Target, a DUF4440 domain-containing protein from Burkholderia: MEPRFTLAQMRDVWIDAYRHADVEQFDFVASPNFFVLHEAHIRTKAQFLARMRVVAAERASNRSGIAYRDETMQIVTRGQRATITGIGTVRINQAIDSRFNFVEQWCVIDARWRIASLRHEHK

Starting nanobody, numbered sequentially along the chain: EVQLVESGGGLVQPGGSLRLSCAASGFSIRDSSMSWVRQAPGKGLEWIGRIFFLGRIRYNPSLKSLVTISRDNSKNTLYLQMNSLRAEDTATYYCARENVSEDSFDYWGQGTTVTVSS

In silico complex, binder last:
Amino acid sequence: MEPRFTLAQMRDVWIDAYRHADVEQFDFVASPNFFVLHEAHIRTKAQFLARMRVVAAERASNRSGIAYRDETMQIVTRGQRATITGIGTVRINQAIDSRFNFVEQWCVIDARWRIASLRHEHK
Amino acid sequence: EVQLVESGGGLVQPGGSLRLSCAASGFSIRDSSMSWVRQAPGKGLEWIGRIFFLGRIRYNPSLKSLVTISRDNSKNTLYLQMNSLRAEDTATYYCARENVSEDSFDYWGQGTTVTVSS
Repeated sequence: MEPRFTLAQMRDVWIDAYRHADVEQFDFVASPNFFVLHEAHIRTKAQFLARMRVVAAERASNRSGIAYRDETMQIVTRGQRATITGIGTVRINQAIDSRFNFVEQWCVIDARWRIASLRHEHK
Repeated sequence: EVQLVESGGGLVQPGGSLRLSCAASGFSIRDSSMSWVRQAPGKGLEWIGRIFFLGRIRYNPSLKSLVTISRDNSKNTLYLQMNSLRAEDTATYYCARENVSEDSFDYWGQGTTVTVSS
């Protein structure tokens, strides 16, 4: 069965969640076995969500803005799996906070595109 | 082909309420992320809030208590309810469609003007 929403639409949910530390949206898009590789550190889905709850609480208390955008982005799709690679930038209060390479692995699970893994490597 | 038309602006007294509409054509608002933005005379653009295609709504924290965003997918129309209006809410109000990954707006309406004056 074809997924109801496109890969691009589901990735927009992920990006929105990232911008707002929206734990419910992260949980919605992440696959059950989702993991994050940040530098050399691996986090399970549960560990990632727990970290995002801390981030969400910190942002609520300090009221910092965050702006993410793709500087570059490429998609390679093979059937029900896709790899998205590129360079992202994060600005906080309009100052560049970070710039990183990303690799995202996506797959269709239960008729919905979900993110299976994420790798960030700072530039 | 893509068109956004705002309406419902006008003169309102302080403390009053107003509902703005944004009629969309050439695409479905159900499948889009839509925002309201305003520009007071002589000022820059101020983002009001957004309804995401899955229905989640986010507001500018400074305006959250004053506004409510909604939509009617069957009429392809976005709404902005504004309450307890003050002189500083005098502005041209725009609706816009988001390009989420590029953090930008790719289509805008012409705007509708709200004037709050006694």

All structures and changes in binding described here were computed predictions, not measurements.

## Variant 1: R58Q

The predicted outcome of R58Q was a loss of binding to the target. In the starting nanobody, R58 of CDR2 formed salt bridges with target D16 and D22 and a hydrogen bond to target H20. The variant could not be placed reliably on the target. Glutamine is neutral and shorter than arginine, so it may have been unable to span these residues.

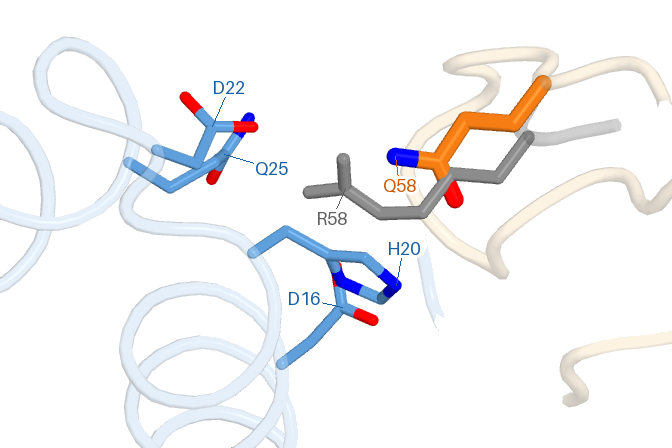
R58Q, with the old side chain in gray, the new one in orange, and target D16, H20, D22 and Q25 in blue. These views use one predicted model apiece and draw its polar contacts as dashes; the description keeps to bonds found in a majority of the models.

## Variant 2: R58Y

The binder with R58Y was a comparable predicted hit to the parent sequence, which was retained. Tyrosine gave up the salt bridges but hydrogen-bonded to target D16, D22 and Q25 and rested against H20, while binder V100 lost contact with target I15. A large polar side chain could apparently stand in for the positive charge in this background.

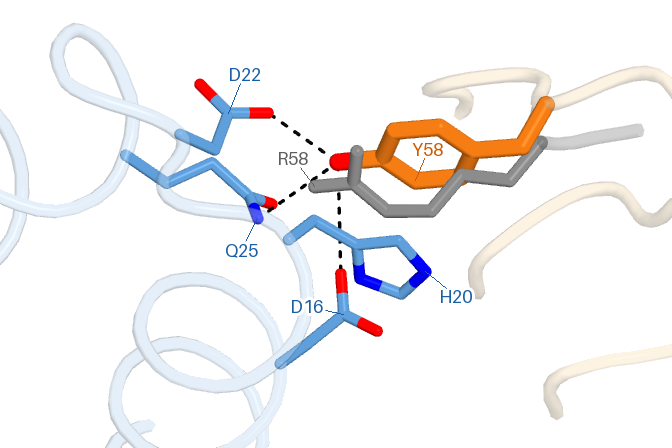
R58Y beside target D16, H20, D22 and Q25.

## Variant 3: F53H

In our computational screen, F53H was predicted to weaken binding. F53 of CDR2 had lain against target F5, Q9 and V13, a largely nonpolar patch, and no dependable binding geometry emerged for the variant. The smaller, more polar histidine ring probably suited this surface less well.

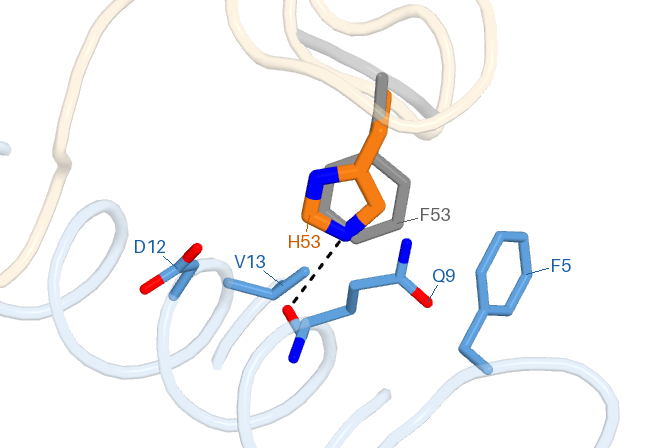
F53H with target F5, Q9, D12 and V13.

## Variant 4: R50D

The modelled result of R50D was a loss of binding. R50 of CDR2 had formed a salt bridge with target D16. The variant's placement was too uncertain to assign new contacts, but an aspartate facing D16 would be expected to turn that attraction into repulsion.

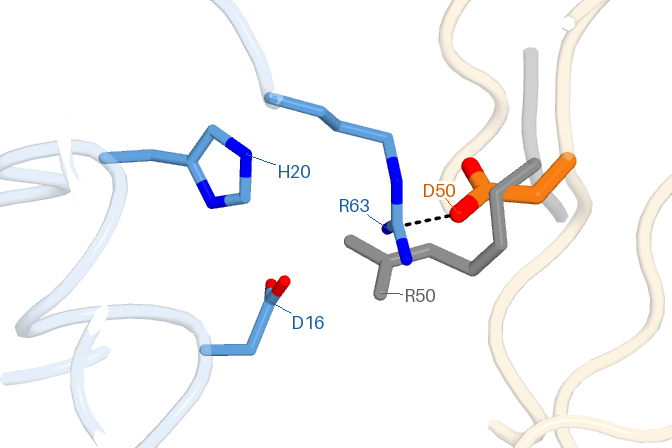
R50D near target D16, H20 and R63.

## Variant 5: S33F

With S33F, the binder was a stronger predicted hit than the parent sequence. S33 of CDR1 had made no persistent contact, whereas phenylalanine reached the target helix at D12 and D16. Binder F52 gave up those same residues and met target Q25 instead. The added ring likely covered helix surface that serine was too small to reach, and S33F was carried forward.

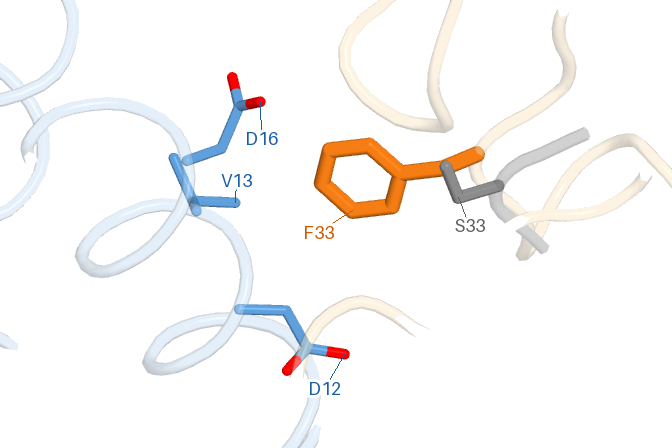
S33F with target D12, V13 and D16.

## Variant 6: L54G

The screen predicted that L54G would weaken binding severely. In the parent sequence, L54 of CDR2 nestled among target F5, V13 and F28. The variant had no well-defined position on the target. Removing the side chain presumably left this hydrophobic patch uncovered, and glycine may also have loosened the loop.

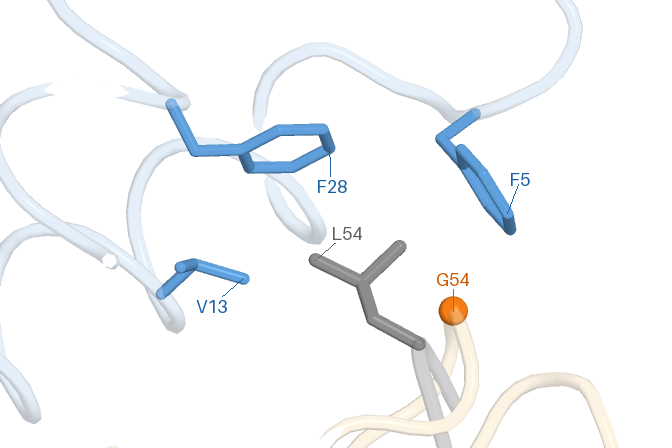
L54G beside target F5, V13 and F28.

## Variant 7: S101Y

S101Y produced no real change in predicted binding and was not kept. S101 of CDR3 had only grazed target D12, R19 and R69. Tyrosine hydrogen-bonded to target D12, leaned on I15 and Y68, and made a backbone-to-backbone hydrogen bond with Y68. Binder E102 also gained a backbone hydrogen bond to target R19. However, binder R58 lost its salt bridge to target D16 and its contacts with H20, which may have cancelled these gains.

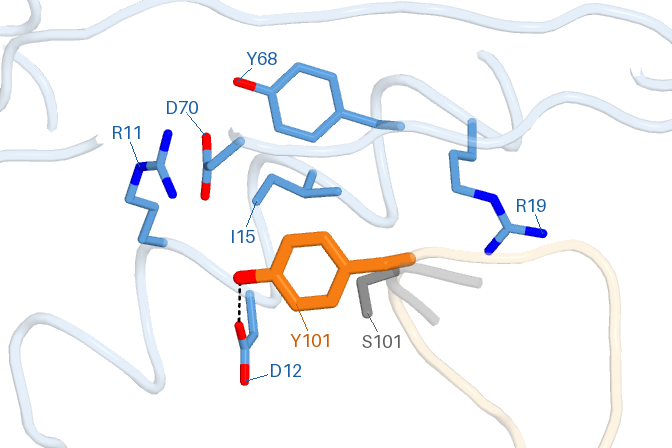
S101Y with target R11, D12, I15, R19, Y68 and D70, the old binder superimposed on the new pose.

## Variant 8: L54M

The binder carrying L54M was modelled as a weaker hit than the parent sequence. Methionine kept the leucine's contacts with target F5, V13 and F28 and added M10, so the contacts alone did not explain the decline. Together with L54G, the result suggested that this patch preferred a compact, branched side chain to a flexible one or none.

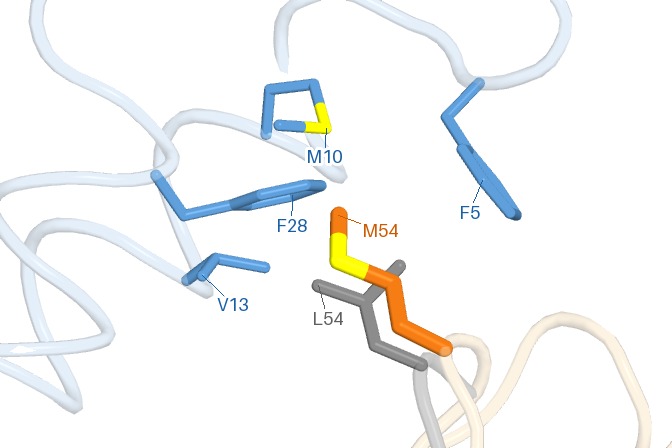
L54M with target F5, M10, V13 and F28.

## Variant 9: R30S/V100I

In our screen, R30S/V100I was predicted to strengthen binding. R30 of CDR1 had held a positive charge near target R4, whereas serine only brushed target R4 and F5. Binder D31 gained a salt bridge with target R4 and a backbone hydrogen bond to Q9, and binder F33 reached target V13.

In CDR3, I100 preserved the valine's contacts with target D12 and I15 and its backbone hydrogen bond to R19. Relief of repulsion and a fuller hydrophobic fit were both plausible causes, but neither mutation was tested alone. Both entered the parent sequence.

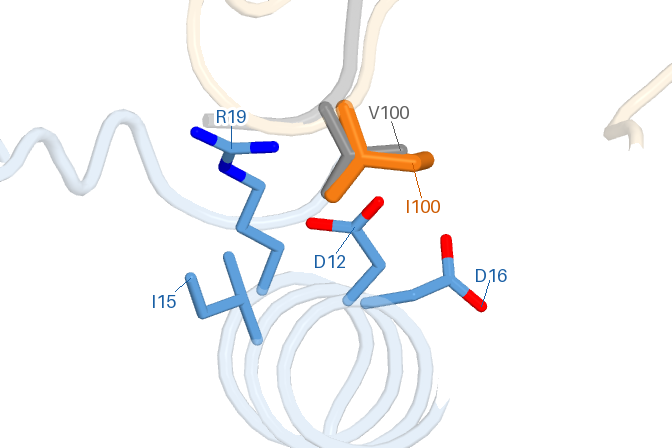
V100I with target D12, I15, D16 and R19.

## Variant 10: I100Y

The computed outcome of I100Y was a large loss of binding. Tyrosine lay across target D12, D16 and R19 and hydrogen-bonded to D16 and R19, but lacked the isoleucine's I15 contact and backbone hydrogen bond. Binder R58 gained packing against target D16 and D22, while binder F33 withdrew from target V13 and D16 and binder R56 lost its hydrogen bond to target Q25. The bulky ring appeared to disturb the fit along the helix.

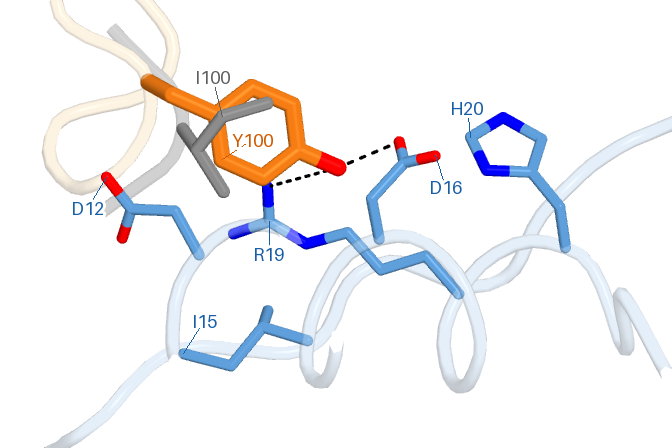
I100Y beside target D12, I15, D16, R19 and H20.

## Variant 11: R56Q

The R56Q binder was predicted to be about as strong a hit as the parent sequence, which stayed in place. R56 of CDR2 had formed salt bridges with target D22 and E24 and a hydrogen bond to Q25. Glutamine hydrogen-bonded to D22 and remained against Q25, and binder E102 gained a backbone hydrogen bond to target R69. Charge at position 56 thus seemed dispensable when polar contact remained.

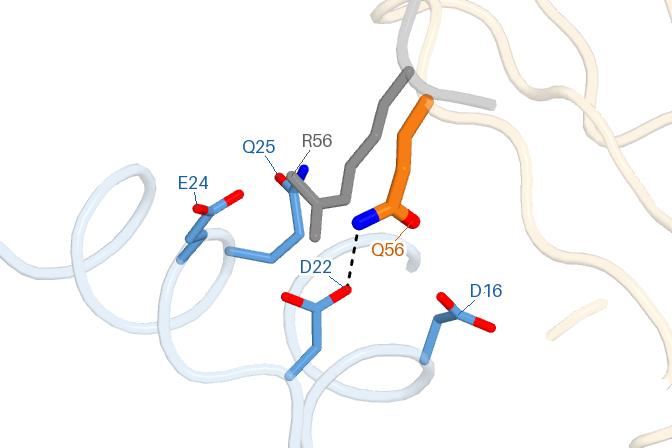
R56Q with target D16, D22, E24 and Q25.

## Variant 12: F52S

Our screen predicted stronger binding for F52S. F52 of CDR2 had touched target V13 and Q25, whereas serine made no lasting contact. Binder S30 gained a hydrogen bond to target R4, but binder R56 and R58 lost theirs to target Q25, and R58 lost its salt bridge with target D16.

These contacts did not readily account for the improvement. One possibility was that, with F33 already on the helix, removing a neighbouring ring relieved crowding. F52S was carried forward.

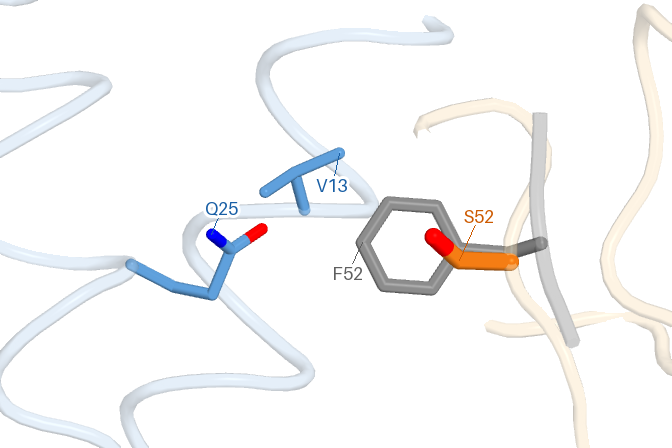
F52S near target V13 and Q25.

## Variant 13: F53S/R58Y

F53S/R58Y resulted in a large predicted loss of binding. In the parent sequence, F53 covered target F5, Q9 and V13, while R58 lay against target H20 and paired with D22. The variant gave no trustworthy arrangement of the complex. Earlier results for F53H and R58Y pointed to the missing phenyl ring as the likelier cause, although neither mutation was isolated in this background.

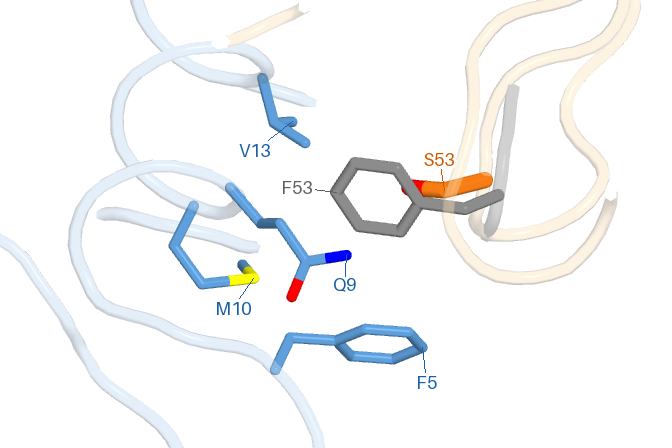
F53S with target F5, Q9, M10 and V13, the variant superimposed on the earlier design's pose.

## Variant 14: S101R

The binder with S101R was a weaker predicted hit than the parent sequence. Where serine had made only glancing contact, arginine formed salt bridges with target D12 and D70 and touched I15, but also came close to the positively charged target R11. That repulsion, perhaps with the cost of ordering a long side chain, may have outweighed the new pairings.

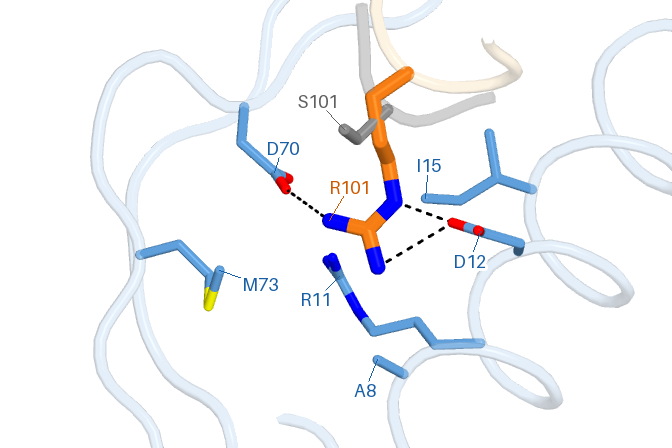
S101R with target A8, R11, D12, I15, D70 and M73.

## Variant 15: S101Q

In the screen, S101Q was predicted to leave binding essentially unchanged, and serine was retained. Glutamine replaced the serine's marginal contacts with a hydrogen bond to target D12. As with tyrosine, this bond brought no net benefit, possibly because it merely replaced bonds to water.

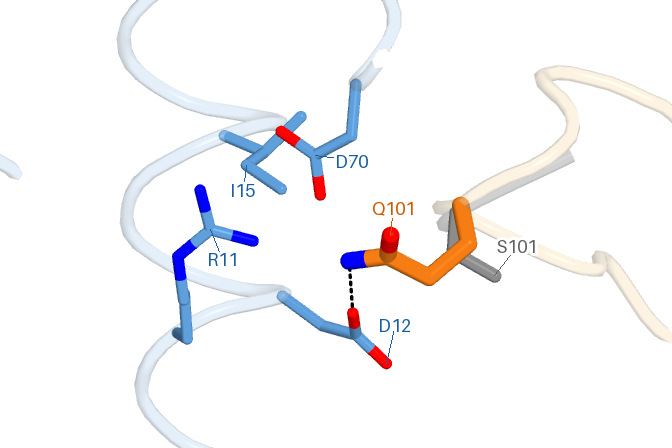
S101Q beside target R11, D12, I15 and D70.

## Variant 16: R50Y/I100W

The predicted outcome of R50Y/I100W was a steep loss of binding. Y50 exchanged the salt bridge with target D16 for a hydrogen bond and close packing. W100 contacted target D12, D16 and R19 but lost the I15 contact and the backbone hydrogen bond to R19, and binder D31 lost a hydrogen bond to target Q9. The resemblance to I100Y suggested that position 100 accommodated large rings poorly, but the contribution of R50Y could not be separated.

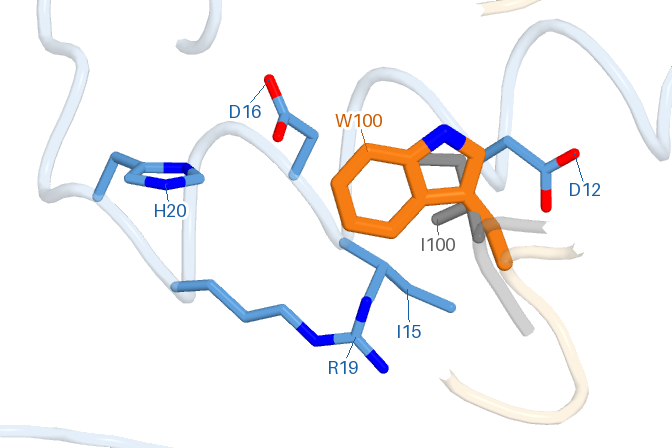
I100W with target D12, I15, D16, R19 and H20.

## Variant 17: F33K

With F33K, the binder was modelled as a far weaker hit than the parent sequence. Phenylalanine had spanned target D12, V13 and D16, whereas lysine engaged only D12, forming a salt bridge. Binder R58 regained its bridge to target D16, but binder D31 lost a hydrogen bond to target Q9, and binder I100 lost its hold on target I15 and R19. Despite its acidity, this stretch of helix seemed to favor a broad nonpolar face over a complementary charge at position 33.

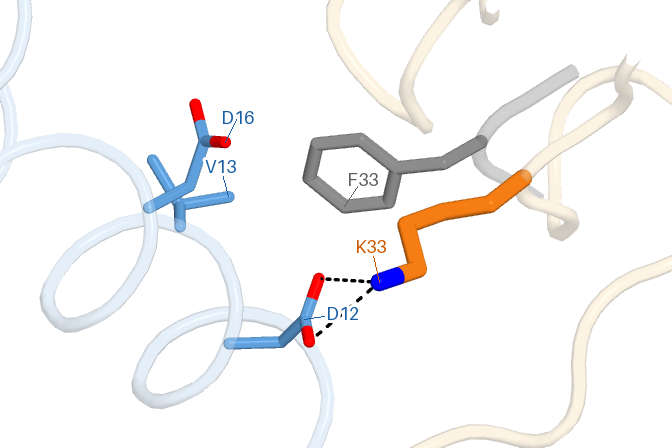
F33K beside target D12, V13 and D16.

## Variant 18: R58Y/E102S

In our computational screen, R58Y/E102S was predicted to weaken binding. Y58 sat against target D16, H20 and D22, with a hydrogen bond to D22 replacing the salt bridge. In CDR3, S102 scarcely reached target R69, with which E102 had formed a salt bridge. Binder R50 gained a hydrogen bond to target H20 and binder I100 met target D16, but binder S30 and D31 lost hydrogen bonds to target R4 and Q9, respectively. The earlier tolerance of R58Y cast suspicion on E102S, though the parent sequence had since changed and either mutation could have contributed.

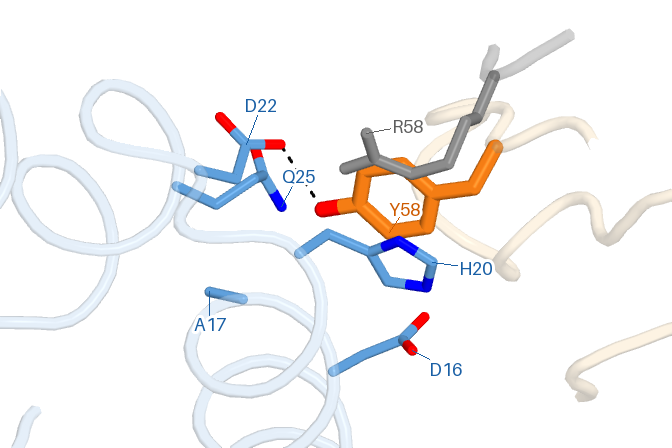
R58Y with target D16, A17, H20, D22 and Q25.

## Final design and predicted preferences

The best design was variant 12, which carried R30S/S33F/F52S/V100I relative to the start. Its interface was modelled with confidence, and its predicted binding was far stronger than that of the starting nanobody.

Final sequence: EVQLVESGGGLVQPGGSLRLSCAASGFSISDSFMSWVRQAPGKGLEWIGRISFLGRIRYNPSLKSLVTISRDNSKNTLYLQMNSLRAEDTATYYCARENISEDSFDYWGQGTTVTVSS

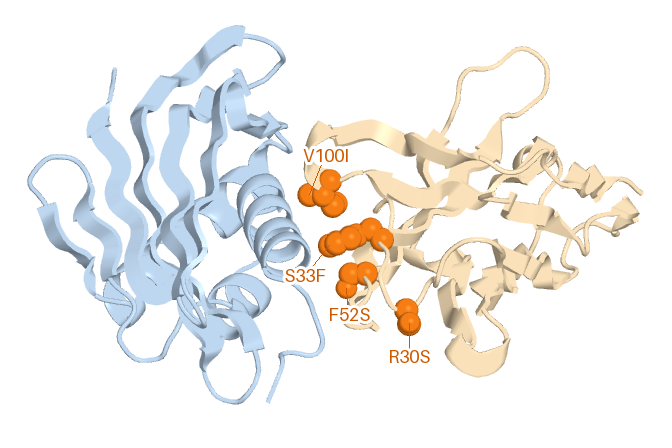
The final complex, with the target in pale blue, the binder in pale orange and the side chains that differ from the start as orange spheres.

The predictions favored a binder with a closely fitted nonpolar core. Phenylalanines at 33 and 53 and leucine at 54 covered target V13 and its surroundings, including F5 and F28. A branched aliphatic residue at 100 met target I15 while its backbone bonded to target R19. With F33 present, a small serine was preferred to a ring at 52.

Around this core, the favored design matched the target's charges. Binder R50 and R58 faced target D16 and D22, while binder D31, E102 and D103 faced target R4, R69 and R19, respectively, with a neutral serine at 30. The roles of these acidic binder residues and of S30 were not tested individually. Glutamine was tolerated at 56, glutamine or tyrosine at 101, and tyrosine at 58 in the starting background.

The predictions argued against large rings at 100, lysine at 33, smaller polar residues at 53, and glycine or methionine at 54. They also disfavored glutamine at 58 and like charges placed close together, as with aspartate at 50 or arginine at 101. New salt bridges or hydrogen bonds did not compensate for a disturbed nonpolar fit.